Researcher: A lone tryptophan sits near the end of our target, a polymer-forming cytoskeletal protein from Pseudomonadota.

The target sequence is: MQHKGDLIVDGDHETTGQVTGTTYVRPGGRLIANGQLAGGLIIEPGGIAAVHGQVARNVINHGTLTLYGQVVGKVIGHSPVNDVGPDQIVGTDLEVPFRGTTVSWTSSQ

The starting 71-residue minibinder is: GKLRVTFIAENGDVFIADIPLDVKEEYAITYAQSAIVQVIANNPDLSREEKRKYTRLVLMPYKSVSIEEVN

Here is the predicted structure of the unmutated complex.
Amino acid sequence: MQHKGDLIVDGDHETTGQVTGTTYVRPGGRLIANGQLAGGLIIEPGGIAAVHGQVARNVINHGTLTLYGQVVGKVIGHSPVNDVGPDQIVGTDLEVPFRGTTVSWTSSQ
Amino acid sequence: GKLRVTFIAENGDVFIADIPLDVKEEYAITYAQSAIVQVIANNPDLSREEKRKYTRLVLMPYKSVSIEEVN
Repeated sequence: MQHKGDLIVDGDHETTGQVTGTTYVRPGGRLIANGQLAGGLIIEPGGIAAVHGQVARNVINHGTLTLYGQVVGKVIGHSPVNDVGPDQIVGTDLEVPFRGTTVSWTSSQ
Repeated sequence: GKLRVTFIAENGDVFIADIPLDVKEEYAITYAQSAIVQVIANNPDLSREEKRKYTRLVLMPYKSVSIEEVN
């Protein structure tokens, strides 16, 4: 399944196929990408993306990126929030730290 | 004090972030989601499949979210 052209994510969105254009995650947007983002990925401040598939070009990250998959190019701006392999080219900019923040969860199952 | 952001995920799981009180309320949900997915992604006890599942539960539609000032 292929999305032709640019994709604008300003709410909840999950992709499973290819996006041929540039994918934009707007403030308040939340993206789970399982397929290929062929035109690259731009995460604006307040946007969140989880990449399980591949970005064929660069990621420009001004929000939050969890990178479980691969970026063929570079991650520019904020680094991914998780450790990535040595082959992933990332920028040197630090993500804004979550000072004084504690997280917990309880599984119902 | 803190702002407590509580998500009830679609499957009933409960995710909580206690975030700094000076985070503006209009950004509280996004700030909480970002903090939670960061903790999930860096948790050494979770398998890759579990990280994918929990990340999806936090970022995709939830049943409810509440914000309350605590302590």

How does the binder meet that tryptophan?

Modeller: Every structure and binding outcome here is computed, and none is measured. The binder's Phe15, Val39, Ile40 and Leu46 gather around the target's Trp105, while its second strand pairs with the target strand carrying that residue. Its first helix lies across the target's Phe98, and its second helix and the following loop cover the area around the target's Ile32.

Researcher: Do Asp18→Tyr and Ser34→Leu together improve the binder's fit?

Modeller: No, predicted binding is far worse. In the starting design, Asp18 pairs through its backbone with the target's Thr102. Ser34, in the first helix, hydrogen-bonds to the target's Thr64 and rests against Phe98. Leucine cannot make that side-chain bond and may crowd the site, but this design has no reliable pose, and neither mutation can be blamed alone.

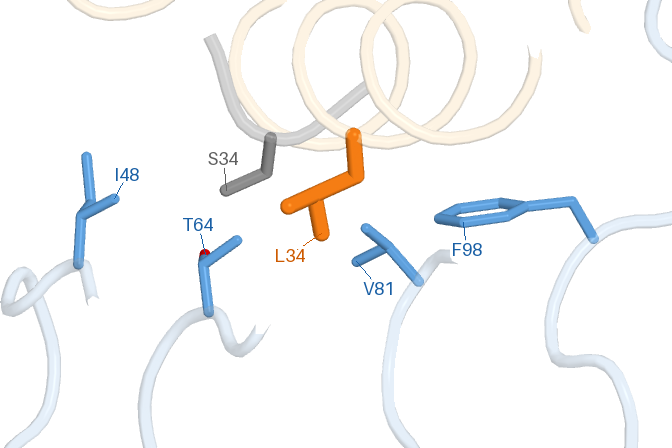
Ser34→Leu is shown with the old side chain gray, the new one orange, and target residues Ile48, Thr64, Val81 and Phe98 blue. The close-ups each come from a single predicted structure, whose polar contacts are dashed; the text counts only contacts that most of the models share.

Researcher: If the binder carried Ala41→Leu, would it bind more strongly?

Modeller: No, binding is expected to weaken. Ala41, in the first helix, sits against the target's Tyr68 and Asn82. The leucine design cannot be placed with confidence, so it is only an inference that the space suits a methyl group and little more.

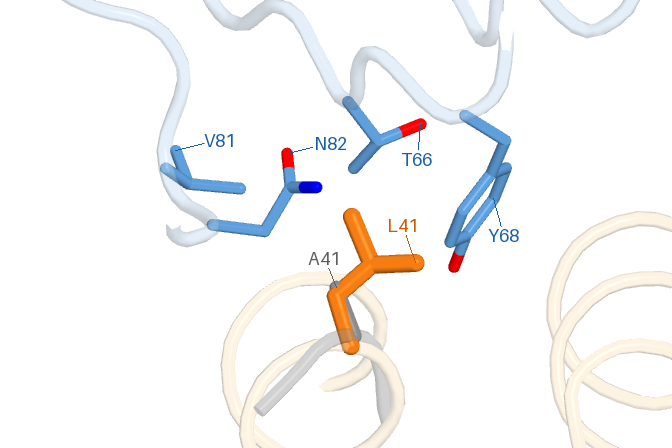
Ala41→Leu is laid onto the earlier design's pose, beside target residues Thr66, Tyr68, Val81 and Asn82.

Researcher: Should Lys2→His count as a gain-of-binding mutation?

Modeller: No, it is predicted to be neutral. Lys2, in the first strand, hydrogen-bonds to the backbone of the target's Gly100, which the shorter histidine only grazes. Elsewhere, binder Asn42 gains a bond to the target's Asp83 backbone, while binder Val37 leaves the target's Thr66. These shifts may cancel out, and lysine stays.

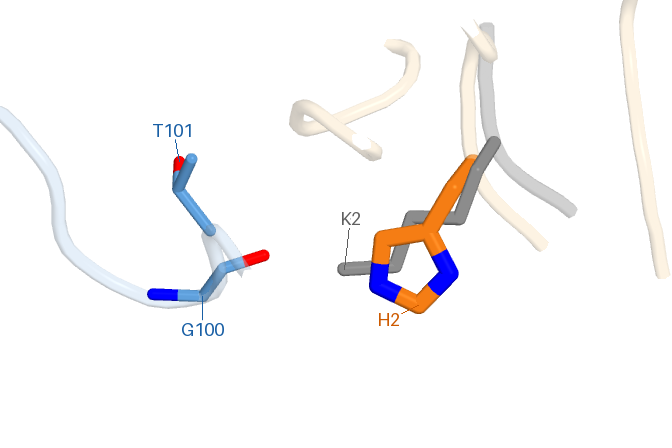
Lys2→His is shown with target residues Gly100 and Thr101.

Researcher: Tighter or looser after Tyr54→Phe?

Modeller: Neither, really, in the predictions. Tyr54, in the second helix, only brushes the target's Trp105 and Ser107, and phenylalanine settles against Ser107. The hydroxyl seems to matter little, and the mutation is not kept.

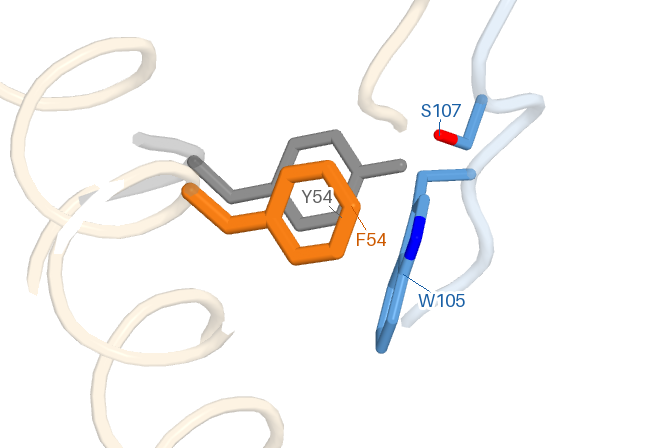
Tyr54→Phe is shown with target residues Trp105 and Ser107.

Researcher: What does Met60→Val do to affinity?

Modeller: It reduces the predicted affinity. Met60, in the loop after the second helix, lies against the target's Asp12 and Ile32. Short, branched valine may not reach across that surface, though there is no dependable pose to show it.

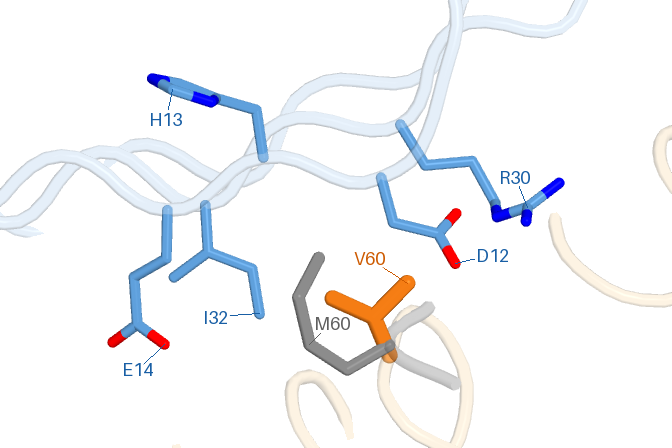
Met60→Val is shown with target residues Asp12, His13, Glu14, Arg30 and Ile32.

Researcher: Does Arg56→Met improve complementarity?

Modeller: No, modelled binding worsens. From the second helix, Arg56 forms a salt bridge with the target's Glu14 and leans on Ile32. The new contacts are uncertain. Methionine could supply nonpolar packing but has no charge, which suggests the salt bridge matters.

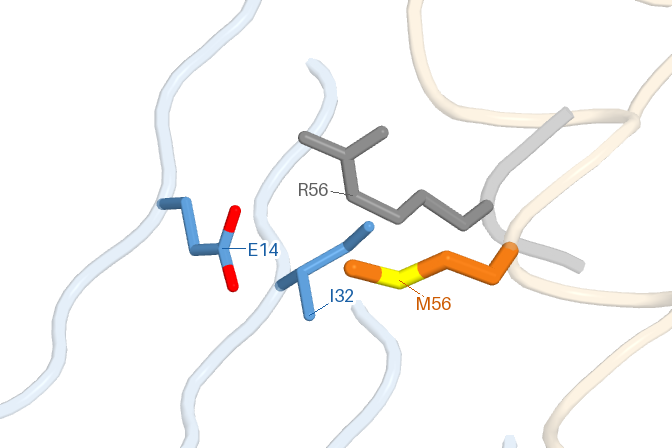
Arg56→Met is shown with target residues Glu14 and Ile32.

Researcher: Would binding strengthen with Pro20→Thr?

Modeller: No, it is predicted to weaken sharply. Pro20, in the loop after the second strand, nestles against the target's Arg99 and Gly100. No trustworthy pose emerges with threonine. Proline's ring restricts the backbone, so it may both provide packing and hold the loop in shape.

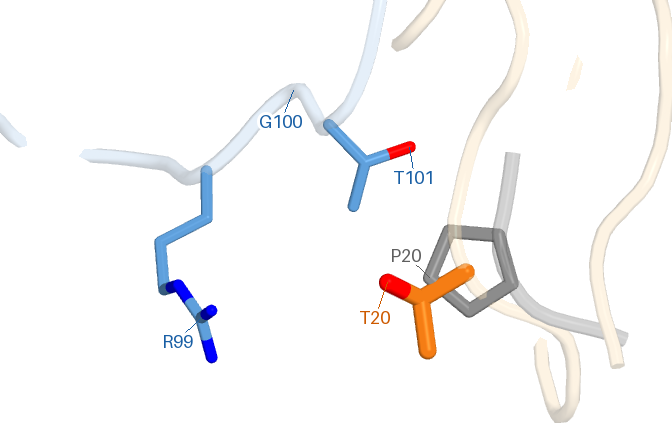
Pro20→Thr is shown with target residues Arg99, Gly100 and Thr101.

Researcher: Is Ala41→Ile with Leu59→Ala a gain-of-binding design?

Modeller: No, it loses predicted binding, and its placement is uncertain. Isoleucine adds bulk where Ala41 meets the target's Tyr68 and Asn82. Leu59, ending the second helix, touches the target's Arg30 and Ile48 and bonds to Arg30 through its own backbone. Alanine could keep that bond but offers less packing. Either mutation could be responsible.

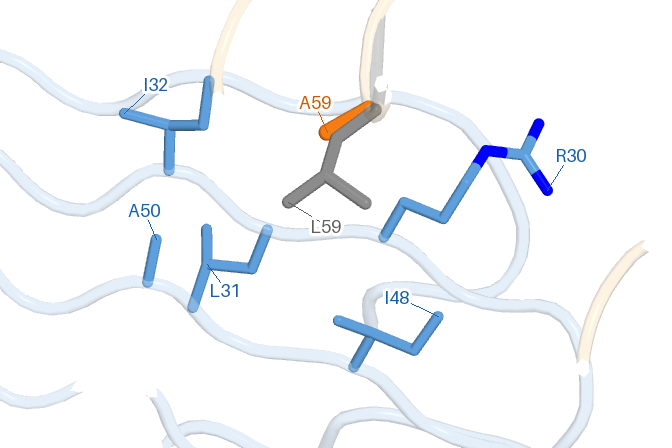
Leu59→Ala is laid onto the earlier design's pose, near target residues Arg30, Ile32 and Ile48.

Researcher: Tighter or looser with Asp18→Lys and Met60→Tyr?

Modeller: Looser, by prediction, with no convincing pose. Asp18's backbone pairing with the target's Thr102 could in principle survive the charge reversal. Tyrosine puts a rigid ring and a polar hydroxyl where flexible Met60 meets the target's Asp12 and Ile32. Their effects cannot be separated.

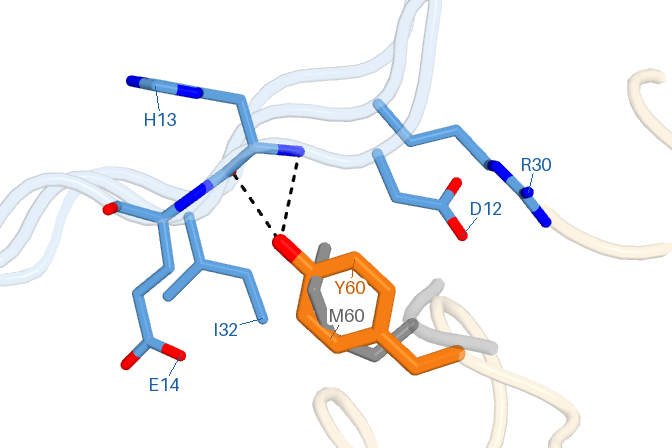
Met60→Tyr is shown with target residues Asp12, His13, Glu14, Arg30 and Ile32.

Researcher: How does Ile16→Val affect affinity?

Modeller: It leaves computed affinity about the same. Both residues suit a strand, and both pair with the target's Ser104 through the backbone, which probably explains the tolerance. Binder Asp22 loses its salt bridge to the target's Arg99, and binder Val39 its contact with the target's Trp105, at no evident cost. Isoleucine stays.

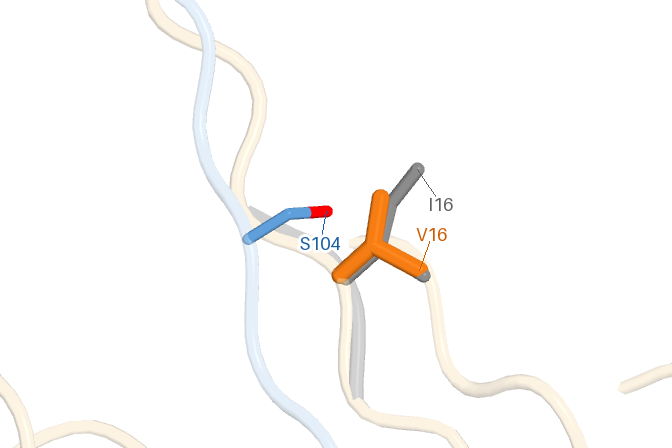
Ile16→Val is shown with target residue Ser104.

Researcher: Does Arg52→Leu make a better match to the target?

Modeller: No, predicted binding worsens. Arg52, in the second helix, hydrogen-bonds to the target's Asn34 and lies against His52. Leucine is shorter and its side chain cannot donate that bond, a plausible cause, although its pose is unresolved. The starting sequence is still the best design so far.

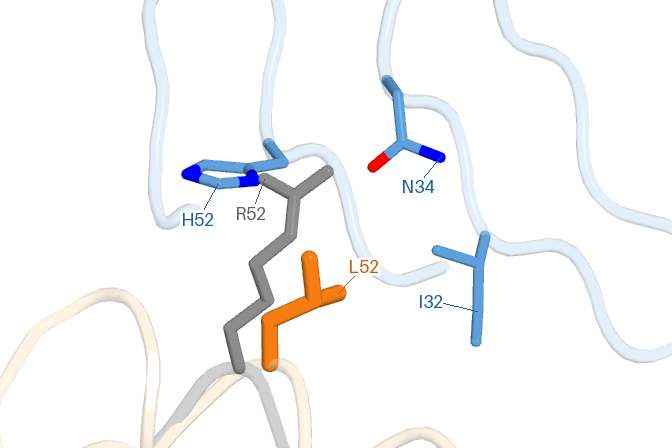
Arg52→Leu is shown with target residues Ile32, Asn34 and His52.

Researcher: If the binder carried Gln38→Lys, would binding get stronger?

Modeller: Yes, it is predicted to strengthen. Gln38, in the first helix, rests on the target's Val81 and Phe98. Lysine keeps both contacts and adds a salt bridge to the target's Glu95. That charge pairing may outweigh binder Pro20 losing touch with the target's Gly100. This becomes the best design so far.

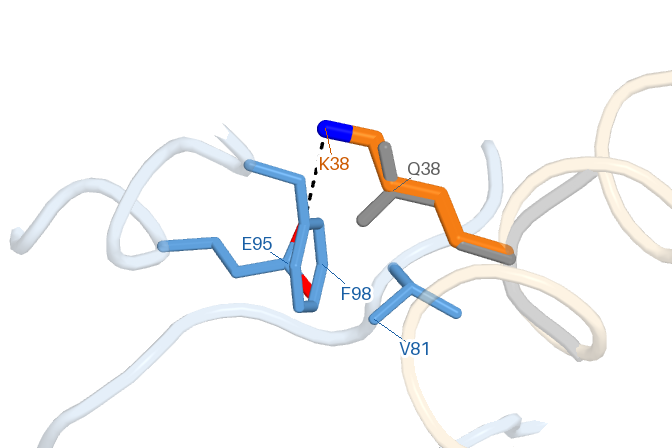
Gln38→Lys is shown with target residues Val81, Glu95 and Phe98.

Researcher: On that background, should Met60→Phe be considered a gain-of-binding mutation?

Modeller: Yes, it gains predicted binding and is carried forward. Methionine here contacts the target's Asp12, His13 and Ile32, and phenylalanine extends that to Glu14 and Arg30. Its broad ring probably covers these strands more fully. The target's Arg30 also gains hydrogen bonds to binder Thr30 and Gln33 while losing the one to binder Leu59, and binder Pro61 leaves the target's Asp12.

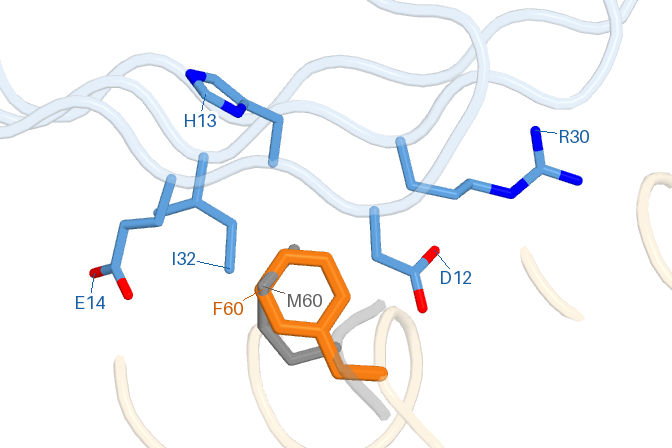
Met60→Phe is shown with target residues Asp12, His13, Glu14, Arg30 and Ile32.

Researcher: Tighter or looser after Phe60→Leu?

Modeller: Looser, as modelled. Leucine retains the target's Asp12, Glu14 and Ile32 but misses His13 and Arg30. New packing of binder Thr30 on the target's Ile48, and binder Leu59 on the target's Ile32, apparently does not compensate. Shape seems to matter as well as hydrophobicity, and phenylalanine stays.

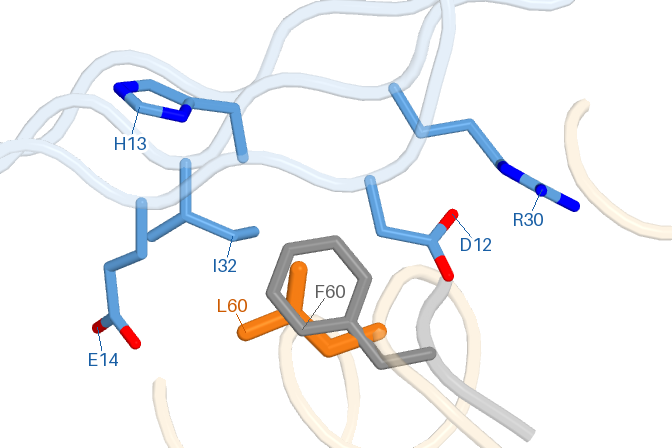
Phe60→Leu is shown with target residues Asp12, His13, Glu14, Arg30 and Ile32.

Researcher: What does Asp13→Thr do to affinity?

Modeller: It raises the predicted affinity and joins the best design so far. Asp13, in the second strand, touches the target's Ser107 and hydrogen-bonds to Ser108, whereas threonine only skims Trp105 and Thr106. Those contacts alone do not explain the gain. However, binder Val14 adds a backbone hydrogen bond to the target's Thr106, so threonine's preference for strands may help the pairing.

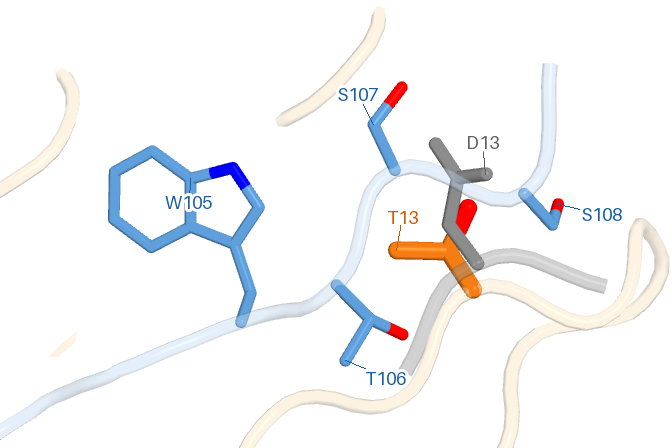
Asp13→Thr is shown with target residues Trp105, Thr106, Ser107 and Ser108.

Researcher: Do Lys2→Arg and Tyr62→Glu together improve complementarity?

Modeller: Yes, predicted binding improves, and both are kept. Arginine preserves lysine's bond to the target's Gly100 backbone and, with more donor groups, also bonds to Thr102. Loop position 62 makes no lasting target contact before or after. Binder Pro20 regains the target's Gly100, binder Thr55 settles on the target's Tyr68, and binder Tyr54 loses packing on the target's Trp105. Arginine's extra bond is suggestive, but neither mutation is tested alone.

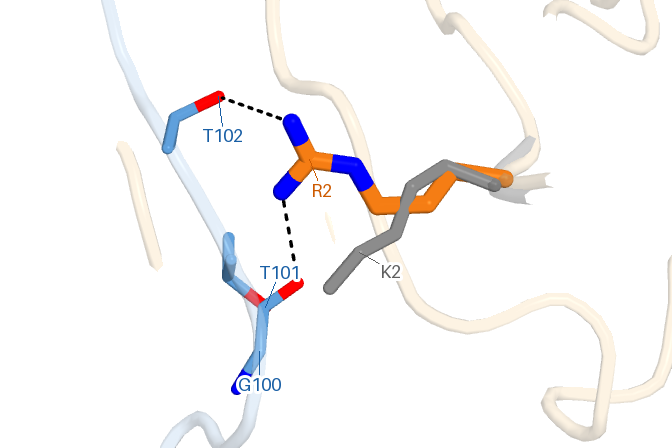
Lys2→Arg is shown with target residues Gly100, Thr101 and Thr102.

Researcher: Which design is best overall?

Modeller: The one combining Lys2→Arg, Asp13→Thr, Gln38→Lys, Met60→Phe and Tyr62→Glu. It is predicted to bind far better than the start, with a confidently modelled interface.

Its sequence is: GRLRVTFIAENGTVFIADIPLDVKEEYAITYAQSAIVKVIANNPDLSREEKRKYTRLVLFPEKSVSIEEVN

In this complex, binder Thr13 rests on the target's Trp105 and bonds to Ser108. Binder Lys38 keeps its packing, but its salt bridge to the target's Glu95 is absent, so that explanation remains tentative.

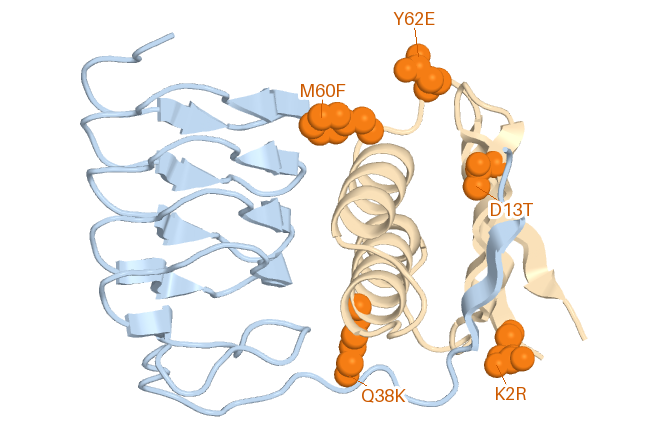
The whole final complex is shown with the target pale blue, the binder pale orange, and side chains that differ from the start as orange spheres.

Researcher: So what does this target want from a binder?

Modeller: The predictions favor a strand whose backbone at positions 14, 16 and 18 pairs with the target's Thr106, Ser104 and Thr102, along with nonpolar side chains around the target's Trp105 and a helix covering Phe98. On the binder, they favor proline at 20, a small residue at 41, arginines at 52 and 56 for polar contacts, lysine at 38, threonine at 13 and phenylalanine's broad ring at 60. Support for Arg2, Ser34 and Leu59 is less direct, because it comes from paired mutations. The changes they disfavor are adding bulk at 41, replacing Pro20 with threonine, making 52 or 56 nonpolar, and putting a smaller, branched side chain at 60.